# Mutations in a minibinder against the acetyltransferase AaaT

The target is AaaT, an L-amino acid N-acetyltransferase from Xanthomonadaceae. The site combines a strand near its N terminus with a neighbouring helix, whose surface runs from small side chains to charged ones. The binder is an 80-residue minibinder. All structures and binding effects described here are computed, and none has been measured.

Target sequence: MSAPFRIRHAEPADAAGLHALFSDVSAYAGTLQPPYPSRSAWTRRLTDMPGHVVHLVAEDAGVVIGGAGFDVIQHPRRRHVANLGMAVSHDRRRAGVGTALLTAAVDTAERWHGVRRIELEVYVDNAAAIALYARHGFVEEGRARGYALRDGAYVDVMLMARLAADV

Starting binder sequence: MKFDLTPLELKIIKVMLEYEKDLSLEDITSVKRKNGELHVSFGEDKNYTIRILDHGEIIHAIVAPNKGHQTVYVLKNEKN

Predicted starting complex, target first:
């Protein structure tokens, strides 16, 4: 797949596409999302989003090929911080979809939501995602052992963060 | 009246307009450049701010309407 495609804010109608995206084992095995999320769970999430939660989709000709989201922390001393998560379709993990999603999420968080620090957790064995985050200024800050259950085993995550240029 | 748009700027606007069923190039009423941003107006109510991130072979065109959410169009850079 090649350009053009677009990154836009998710709408409730994207629930089916996001459900399909996260039904691919390699997609949800590479994220902290539990397996088998229902379409109705996605619809509810997209319909009832708090104002500090943003979901973006990557779309090629009406097909959802990736997603990214962030949640701005609502603690008064941490409102400059967001937690980021993203997933890209296995058959679309080439030619810049992850890059475009991450660029859009970072731009949206920093320019429109006042975010100065973006945090994420990434499985330590997800070398491709770690490399992508590193290219976008994310720096390792630690390793959380036994952080998440994945396919019956507890796995470690790398804690990474990006600081805006004026921090 | 013709507006002074570069070939890349025109391509970006055309891609944007594929998703705007009631707008065409003939509906542009103003084009301005300010602070490295392209500002395009379609009458009084529809205004777009366009930022272009040039990554060499790939362009990210960040298009922000005056109402609603921004969209990032990912395009091939065809300089020649």
């Amino acid at each position: 797949m090649s350009a053009p495609f677009r990154i836009r804010h998710a709408e409730p109608a994207d629930a089916a596409g996001l459900h399909a995206l996260f039904s691919d084992v390699s997609a949800y095995a590479g994220t902290l999302q539990p397996p088998y999320p229902s379409r109705s769970a996605w619809t509810r999430r997209l319909t009832d989003m708090p104002g500090h939660v943003v979901h973006l989709v990557a779309e090629d000709a009406g097909v959802v090929i990736g997603g990214a989201g962030f949640d701005v922390i609502q603690h008064p001393r941490r409102r400059h911080v967001a937690n980021l998560g993203m997933a890209v379709s296995h058959d679309r993990r080439r030619a810049g979809v992850g890059t475009a999603l991450l660029t859009a999420a970072v731009d949206t968080a920093e320019r429109w939501h006042g975010v100065r620090r973006i945090e994420l957790e990434v499985y330590v064995d997800n070398a491709a995602a770690i490399a992508l985050y590193a290219r976008h200024g994310f720096v390792e800050e630690g390793r959380a052992r036994g952080y998440a259950l994945r396919d019956g085993a507890y796995v470690d995550v790398m804690l990474m963060a990006r600081l805006a240029a004026d921090v | 009246m013709k507006f002074d748009l570069t070939p890349l700027e025109l391509k970006i606007i055309k891609v944007m307009l594929e998703y705007e069923k009631d707008l065409s190039l003939e509906d542009i009423t103003s084009v301005k450049r300010k602070n490295g941003e392209l500002h395009v107006s379609f009458g009084e109510d529809k205004n777009y701010t366009i930022r272009i991130l040039d990554h060499g072979e790939i362009i990210h065109a960040i298009v922000a309407p005056n109402k609603g959410h921004q969209t990032v169009y990912v395009l091939k850079n065809e300089k020649n």

In the starting model, the binder's fifth strand pairs with the target strand through backbone hydrogen bonds, from binder Val72 to target Ile7 and from binder Val74 to target Phe5. Other binder strands face the target helix between Thr99 and Arg111. Each mutant is made from the running best, initially the starting design, and compared with it.

## The paired strands and the charged end of the helix

The first mutant changes binder arginine 51 to isoleucine and valine 72 to glutamate, and its predicted binding is much weaker. Arg51, on the third strand, forms a salt bridge with target Asp107, while Val72 rests against target Ile7 and Ala104. The mutant cannot be placed reliably on the target, so its contacts are unknown. Removing the salt bridge and putting a charge into a nonpolar contact are both plausible causes.

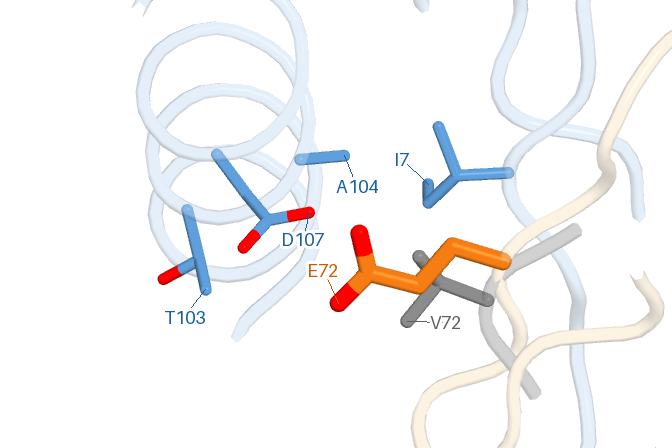
Binder valine 72 to glutamate, laid onto the earlier pose, with the old side chain gray, the new one orange and target Ile7, Thr103, Ala104 and Asp107 blue. Each close-up shows one of several predicted models, with close polar atoms joined by dashes; only those that persist from model to model count as bonds in the text.

Changing binder tyrosine 73 to phenylalanine and leucine 75 to lysine gives a far lower predicted affinity. Both sit on the fifth strand, where Tyr73 lies against target Arg6 and Leu75 only grazes target Pro4. The mutations remove a hydroxyl and add a positive charge, and no dependable binding mode results. The original contacts do not readily explain so large an effect.

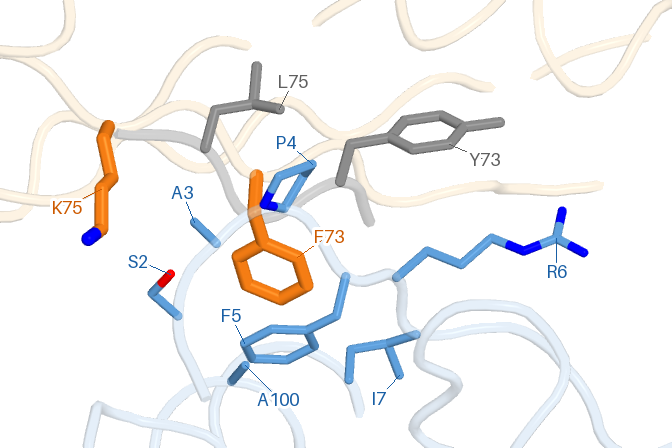
Binder tyrosine 73 to phenylalanine and leucine 75 to lysine, overlaid on the earlier pose beside target Ser2 through Ile7 and Ala100.

With binder glutamate 37 changed to tryptophan and histidine 69 to threonine, the mutant underperforms in silico by a wide margin. Glu37, on the second strand, makes a salt bridge with target Arg111, and the loop residue His69 touches target His9. The mutant's position on the target is uncertain. Tryptophan cannot supply the negative charge, and threonine may be too short to reach His9.

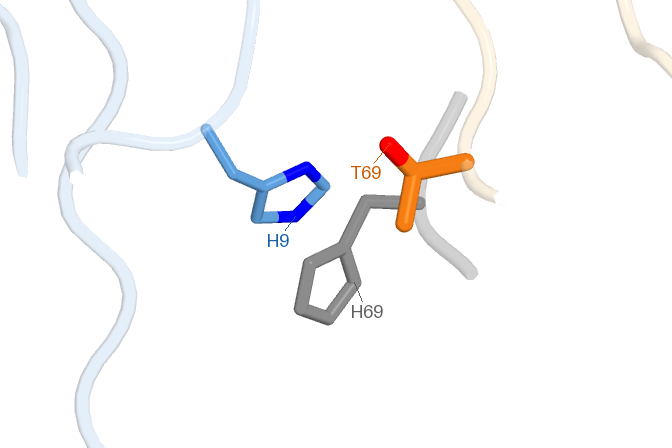
Binder histidine 69 to threonine, shown with target His9.

The next mutant changes binder threonine 71 to valine and lysine 76 to aspartate, and it is expected to be a stronger binder. On the fifth strand, Val71 keeps threonine's contact with target Arg6, offering a similar shape without the hydroxyl. Lys76 has no stable partner, whereas Asp76 hydrogen-bonds to the backbone of target Ser2, and binder Leu75 now settles against target Pro4. The end of the strand may therefore be better anchored, although neither mutation is tested alone. Both are carried forward in the running best.

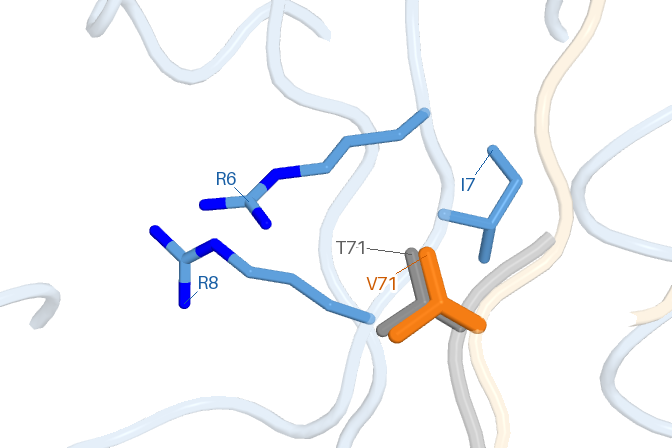
Binder threonine 71 to valine, shown with target Arg6, Ile7 and Arg8.

## The fifth strand and its neighbours

When binder tyrosine 19 goes to alanine and tyrosine 73 to glycine, predicted binding is far weaker. Tyr19, on the first helix, and Tyr73 both lie against target Arg6, and the mutant has no well-defined placement. Losing both rings probably leaves that arginine poorly supported, and glycine may also loosen the binder's strand.

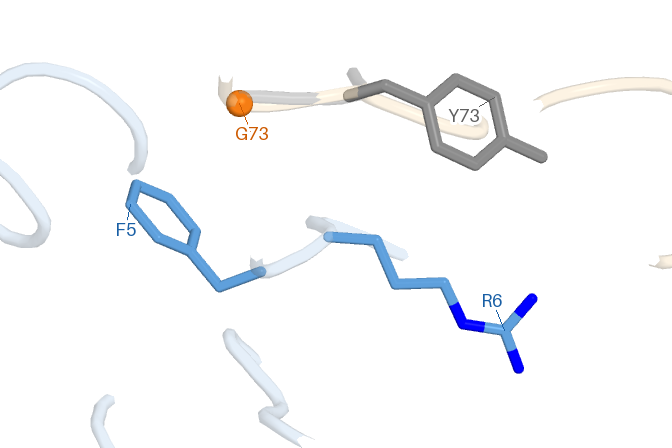
Binder tyrosine 73 to glycine, shown with target Phe5 and Arg6.

Mutating binder valine 71 to tryptophan and valine 74 to leucine makes predicted affinity much lower. These valines contact target Arg6 and Phe5, respectively, and the model gives no trustworthy arrangement for their replacements. Tryptophan may crowd the paired strands, while leucine lacks the branching next to the backbone (beta branching) that suits valine to a strand.

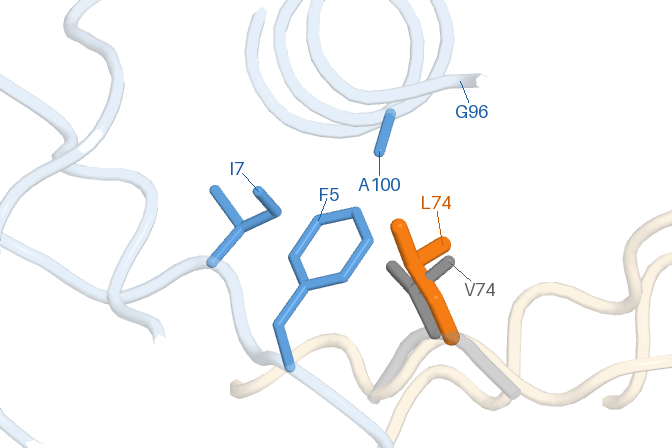
Binder valine 74 to leucine, superimposed on the earlier pose with target Phe5, Ile7, Gly96 and Ala100.

A mutant changing binder arginine 51 to aspartate and aspartate 76 to asparagine is expected to be a weaker binder. Asn76 retains the hydrogen bond to the backbone of target Ser2. Asp51, however, loses arginine's salt bridge with target Asp107 and its contact with target Arg111, and finds no lasting partner. Binder His60 also parts from target Thr99, and binder Gln70 loses its hydrogen bond to Asp107. Position 51 seems the likelier cause, suggesting that a positive charge is useful there despite the nearby Arg111.

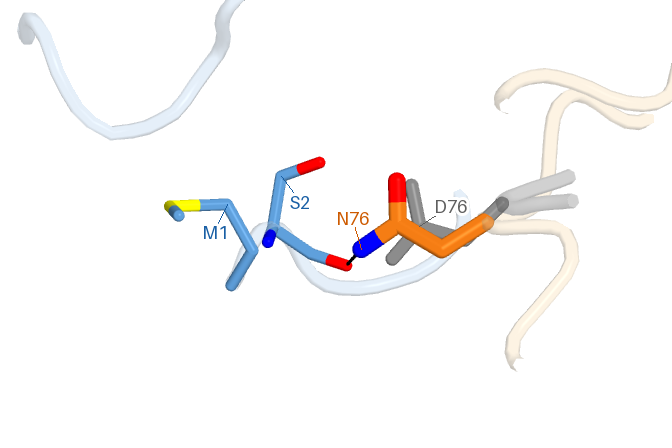
Binder aspartate 76 to asparagine, shown with target Met1 and Ser2.

Combining binder valine 72 to tyrosine with tyrosine 73 to aspartate yields a mutant that greatly underperforms in silico. Its bound geometry is unresolved. Tyrosine may be too large for the space Val72 fills beside target Ile7 and Ala104. Aspartate could in principle attract target Arg6, but it lacks the broad surface that Tyr73 presents to that residue.

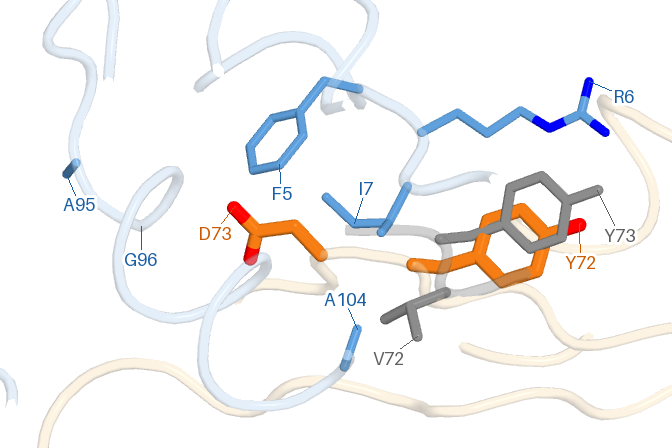
Binder valine 72 to tyrosine and tyrosine 73 to aspartate, shown with target residues including Phe5, Arg6, Ile7 and Ala104.

For binder isoleucine 62 to glutamate together with tyrosine 73 to aspartate, predicted binding is much weaker. Ile62, on the fourth strand, just brushes target Asp107, so a glutamate there could be repelled. The ring against target Arg6 is also lost again. With no reliable model of this complex, the two effects cannot be separated.

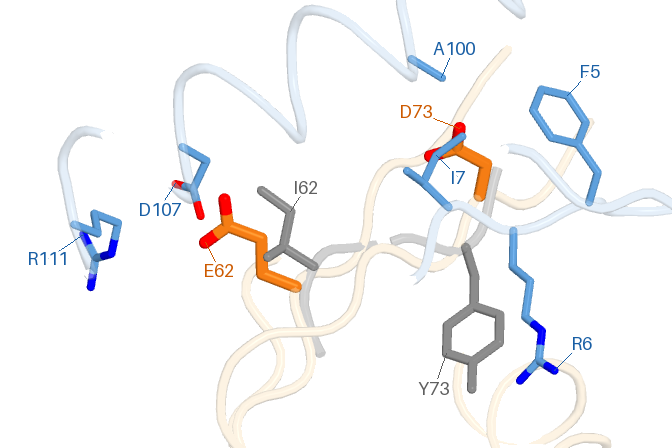
Binder isoleucine 62 to glutamate and tyrosine 73 to aspartate, laid onto the earlier pose with target residues including Phe5, Arg6, Asp107 and Arg111.

## The binder's first helix and the target's N terminus

Changing binder valine 15 to aspartate and aspartate 76 to leucine sharply lowers predicted affinity. Val15, on the first helix, touches target Pro4, whose nonpolar ring is a poor partner for a charge. Leucine's side chain cannot reproduce the hydrogen bond from Asp76 to target Ser2. Either change could matter, but the mutant's own contacts remain undetermined.

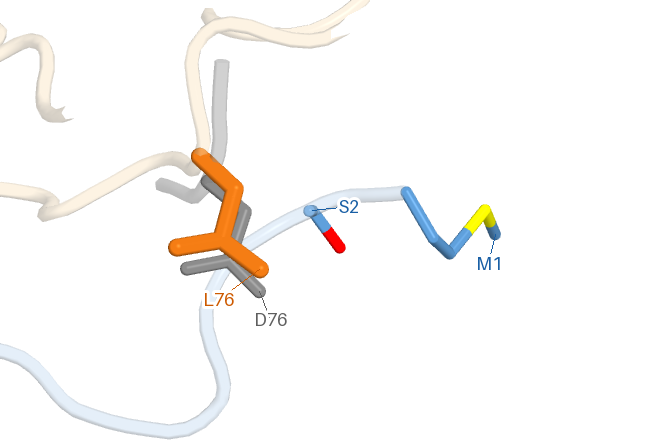
Binder aspartate 76 to leucine, shown with target Met1 and Ser2.

The mutant carrying binder tyrosine 19 to glutamate and valine 74 to leucine is expected to be a far weaker binder. It gives up the ring against target Arg6, reshapes the side chain against target Phe5 and finds no convincing fit. Any attraction between glutamate and Arg6 appears insufficient to compensate. Leu74 has now appeared in two poorly faring mutants, though never alone.

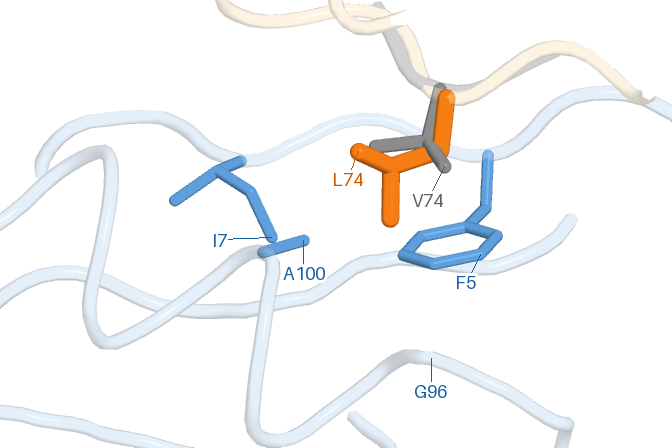
Binder valine 74 to leucine, placed on the earlier pose near target Phe5, Ile7, Gly96 and Ala100.

With binder tyrosine 19 changed to leucine and valine 74 to asparagine, predicted affinity is much lower. The modelled complex is too uncertain to show new contacts. Leucine is nonpolar but lacks a flat face for target Arg6. Asparagine is polar and less suited to a strand, so it probably replaces valine poorly beside target Phe5.

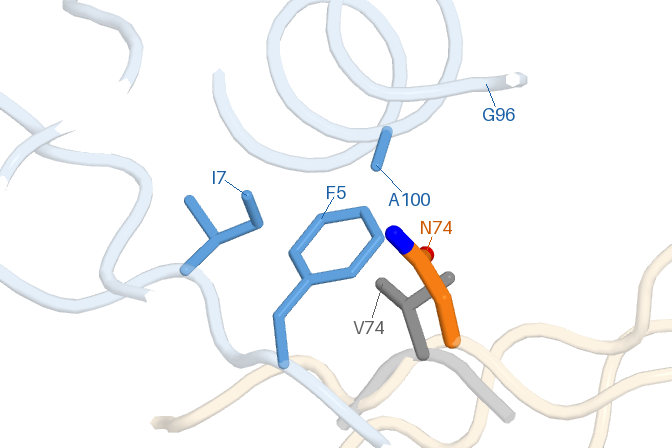
Binder valine 74 to asparagine, overlaid on the earlier pose with target Phe5, Ile7, Gly96 and Ala100.

Mutating binder tyrosine 19 to phenylalanine and valine 74 to isoleucine leaves predicted binding essentially unchanged. Phe19 still lies against target Arg6. Ile74 preserves both the backbone hydrogen bond and the packing with target Phe5, and also reaches target Ala100. Alongside the earlier mutants, this suggests that the useful features are an aromatic ring at 19 and a nonpolar, beta-branched side chain at 74. The running best keeps Tyr19 and Val74.

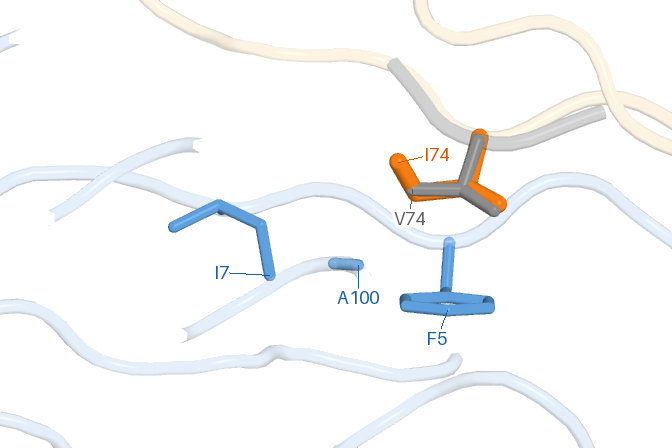
Binder valine 74 to isoleucine, shown with target Phe5, Ile7 and Ala100.

## The helix face around target Thr99 and the flanking contacts

A mutant changing binder histidine 60 to leucine and histidine 69 to lysine outperforms the running best in silico by a large margin. On the fourth strand, His60 contacts target Thr99, Ala100 and Thr103, and Leu60 keeps the latter two. Binder His55 and Ile58 now meet Thr99, with Ile58 also reaching target Gly96. Lys69 maintains the loop's contact with target His9. Leucine may let the binder sit more snugly on these small, uncharged helix residues, but its contribution is not isolated. Both mutations are carried forward.

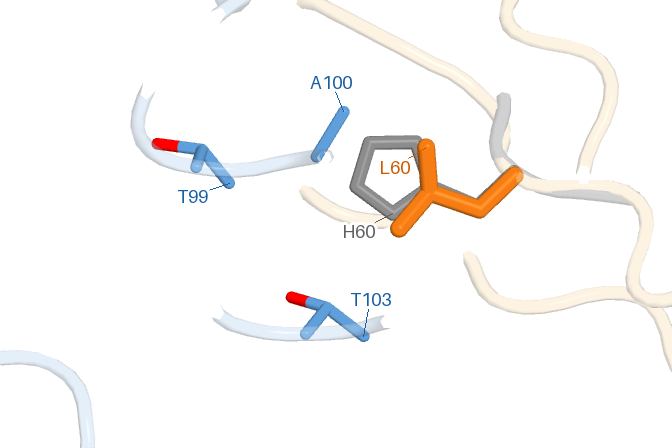
Binder histidine 60 to leucine, shown with target Thr99, Ala100 and Thr103.

When binder histidine 55 goes to lysine and leucine 75 to tryptophan, predicted affinity is higher. The loop residue His55 touches target Thr99 and hydrogen-bonds to target Thr103, whereas Lys55 lies against both without that bond. Trp75 keeps the contact with target Pro4 and adds a hydrogen bond to the backbone of target Ser2, from which binder Asp76 disengages. Binder Ile58 gains a contact with target Ala100 and binder Tyr73 with Pro4, while the side chain of binder Val72 loses its packing against target Ile7. The added packing may outweigh these losses, and both mutations are kept.

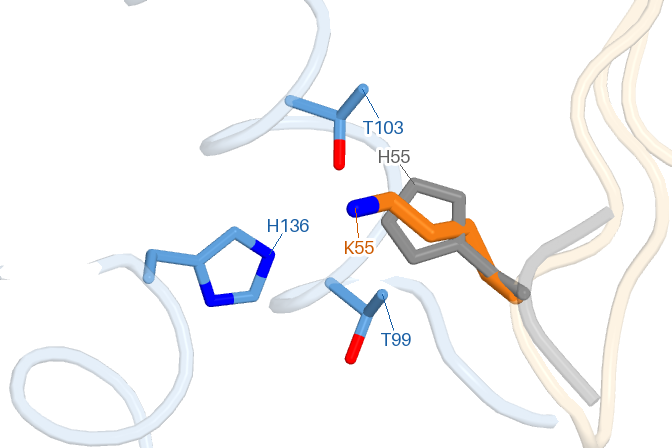
Binder histidine 55 to lysine, shown with target Thr99, Thr103 and His136.

## The whole interface

This mutant is the best design overall, with a confidently modelled interface and much stronger predicted binding than the start. Its new residues are Lys55, Leu60, Lys69, Val71, Trp75 and Asp76.

Final binder sequence: MKFDLTPLELKIIKVMLEYEKDLSLEDITSVKRKNGELHVSFGEDKNYTIRILDKGEIILAIVAPNKGKQVVYVWDNEKN

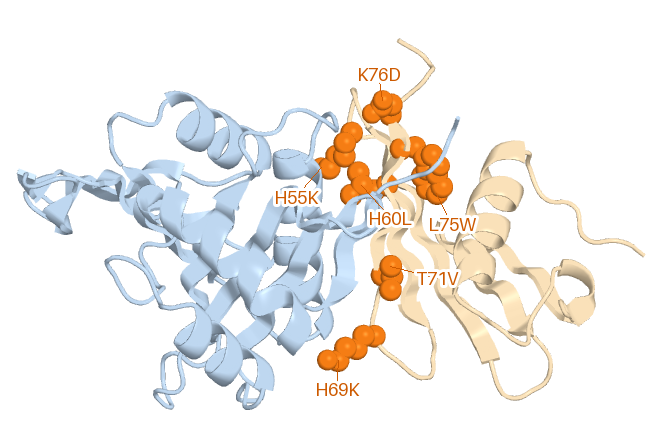
The final complex, with the target pale blue, the binder pale orange and the side chains that differ from the start as orange spheres.

The predictions favor a binder strand that pairs with target Phe5 and Ile7, with valine at binder positions 71 and 72 and valine or isoleucine at 74. Around target Arg6 they favor aromatic rings: tyrosine or phenylalanine at binder position 19 and tyrosine at 73. Binder Val15 and Trp75 cover target Pro4, and a hydrogen bond from binder position 75 or 76 holds the backbone of target Ser2.

On the target helix, the favored design sets binder Ile58, Leu60 and the long side chain of Lys55 against the small residues from Gly96 to Thr103. It matches the charged end with binder Arg51 opposite target Asp107 and binder Glu37 opposite target Arg111. Nearby, binder Gln70 hydrogen-bonds to target Asp107 and Trp112, and binder Lys69 rests on target His9.

Because the mutations come in pairs, these preferences are inferences. Within that limit, the predictions argue against breaking the salt bridges, stripping the rings from target Arg6, placing charged or polar groups at binder positions 15, 72 and 74, or replacing the pairing strand's valines with leucine or large aromatic residues.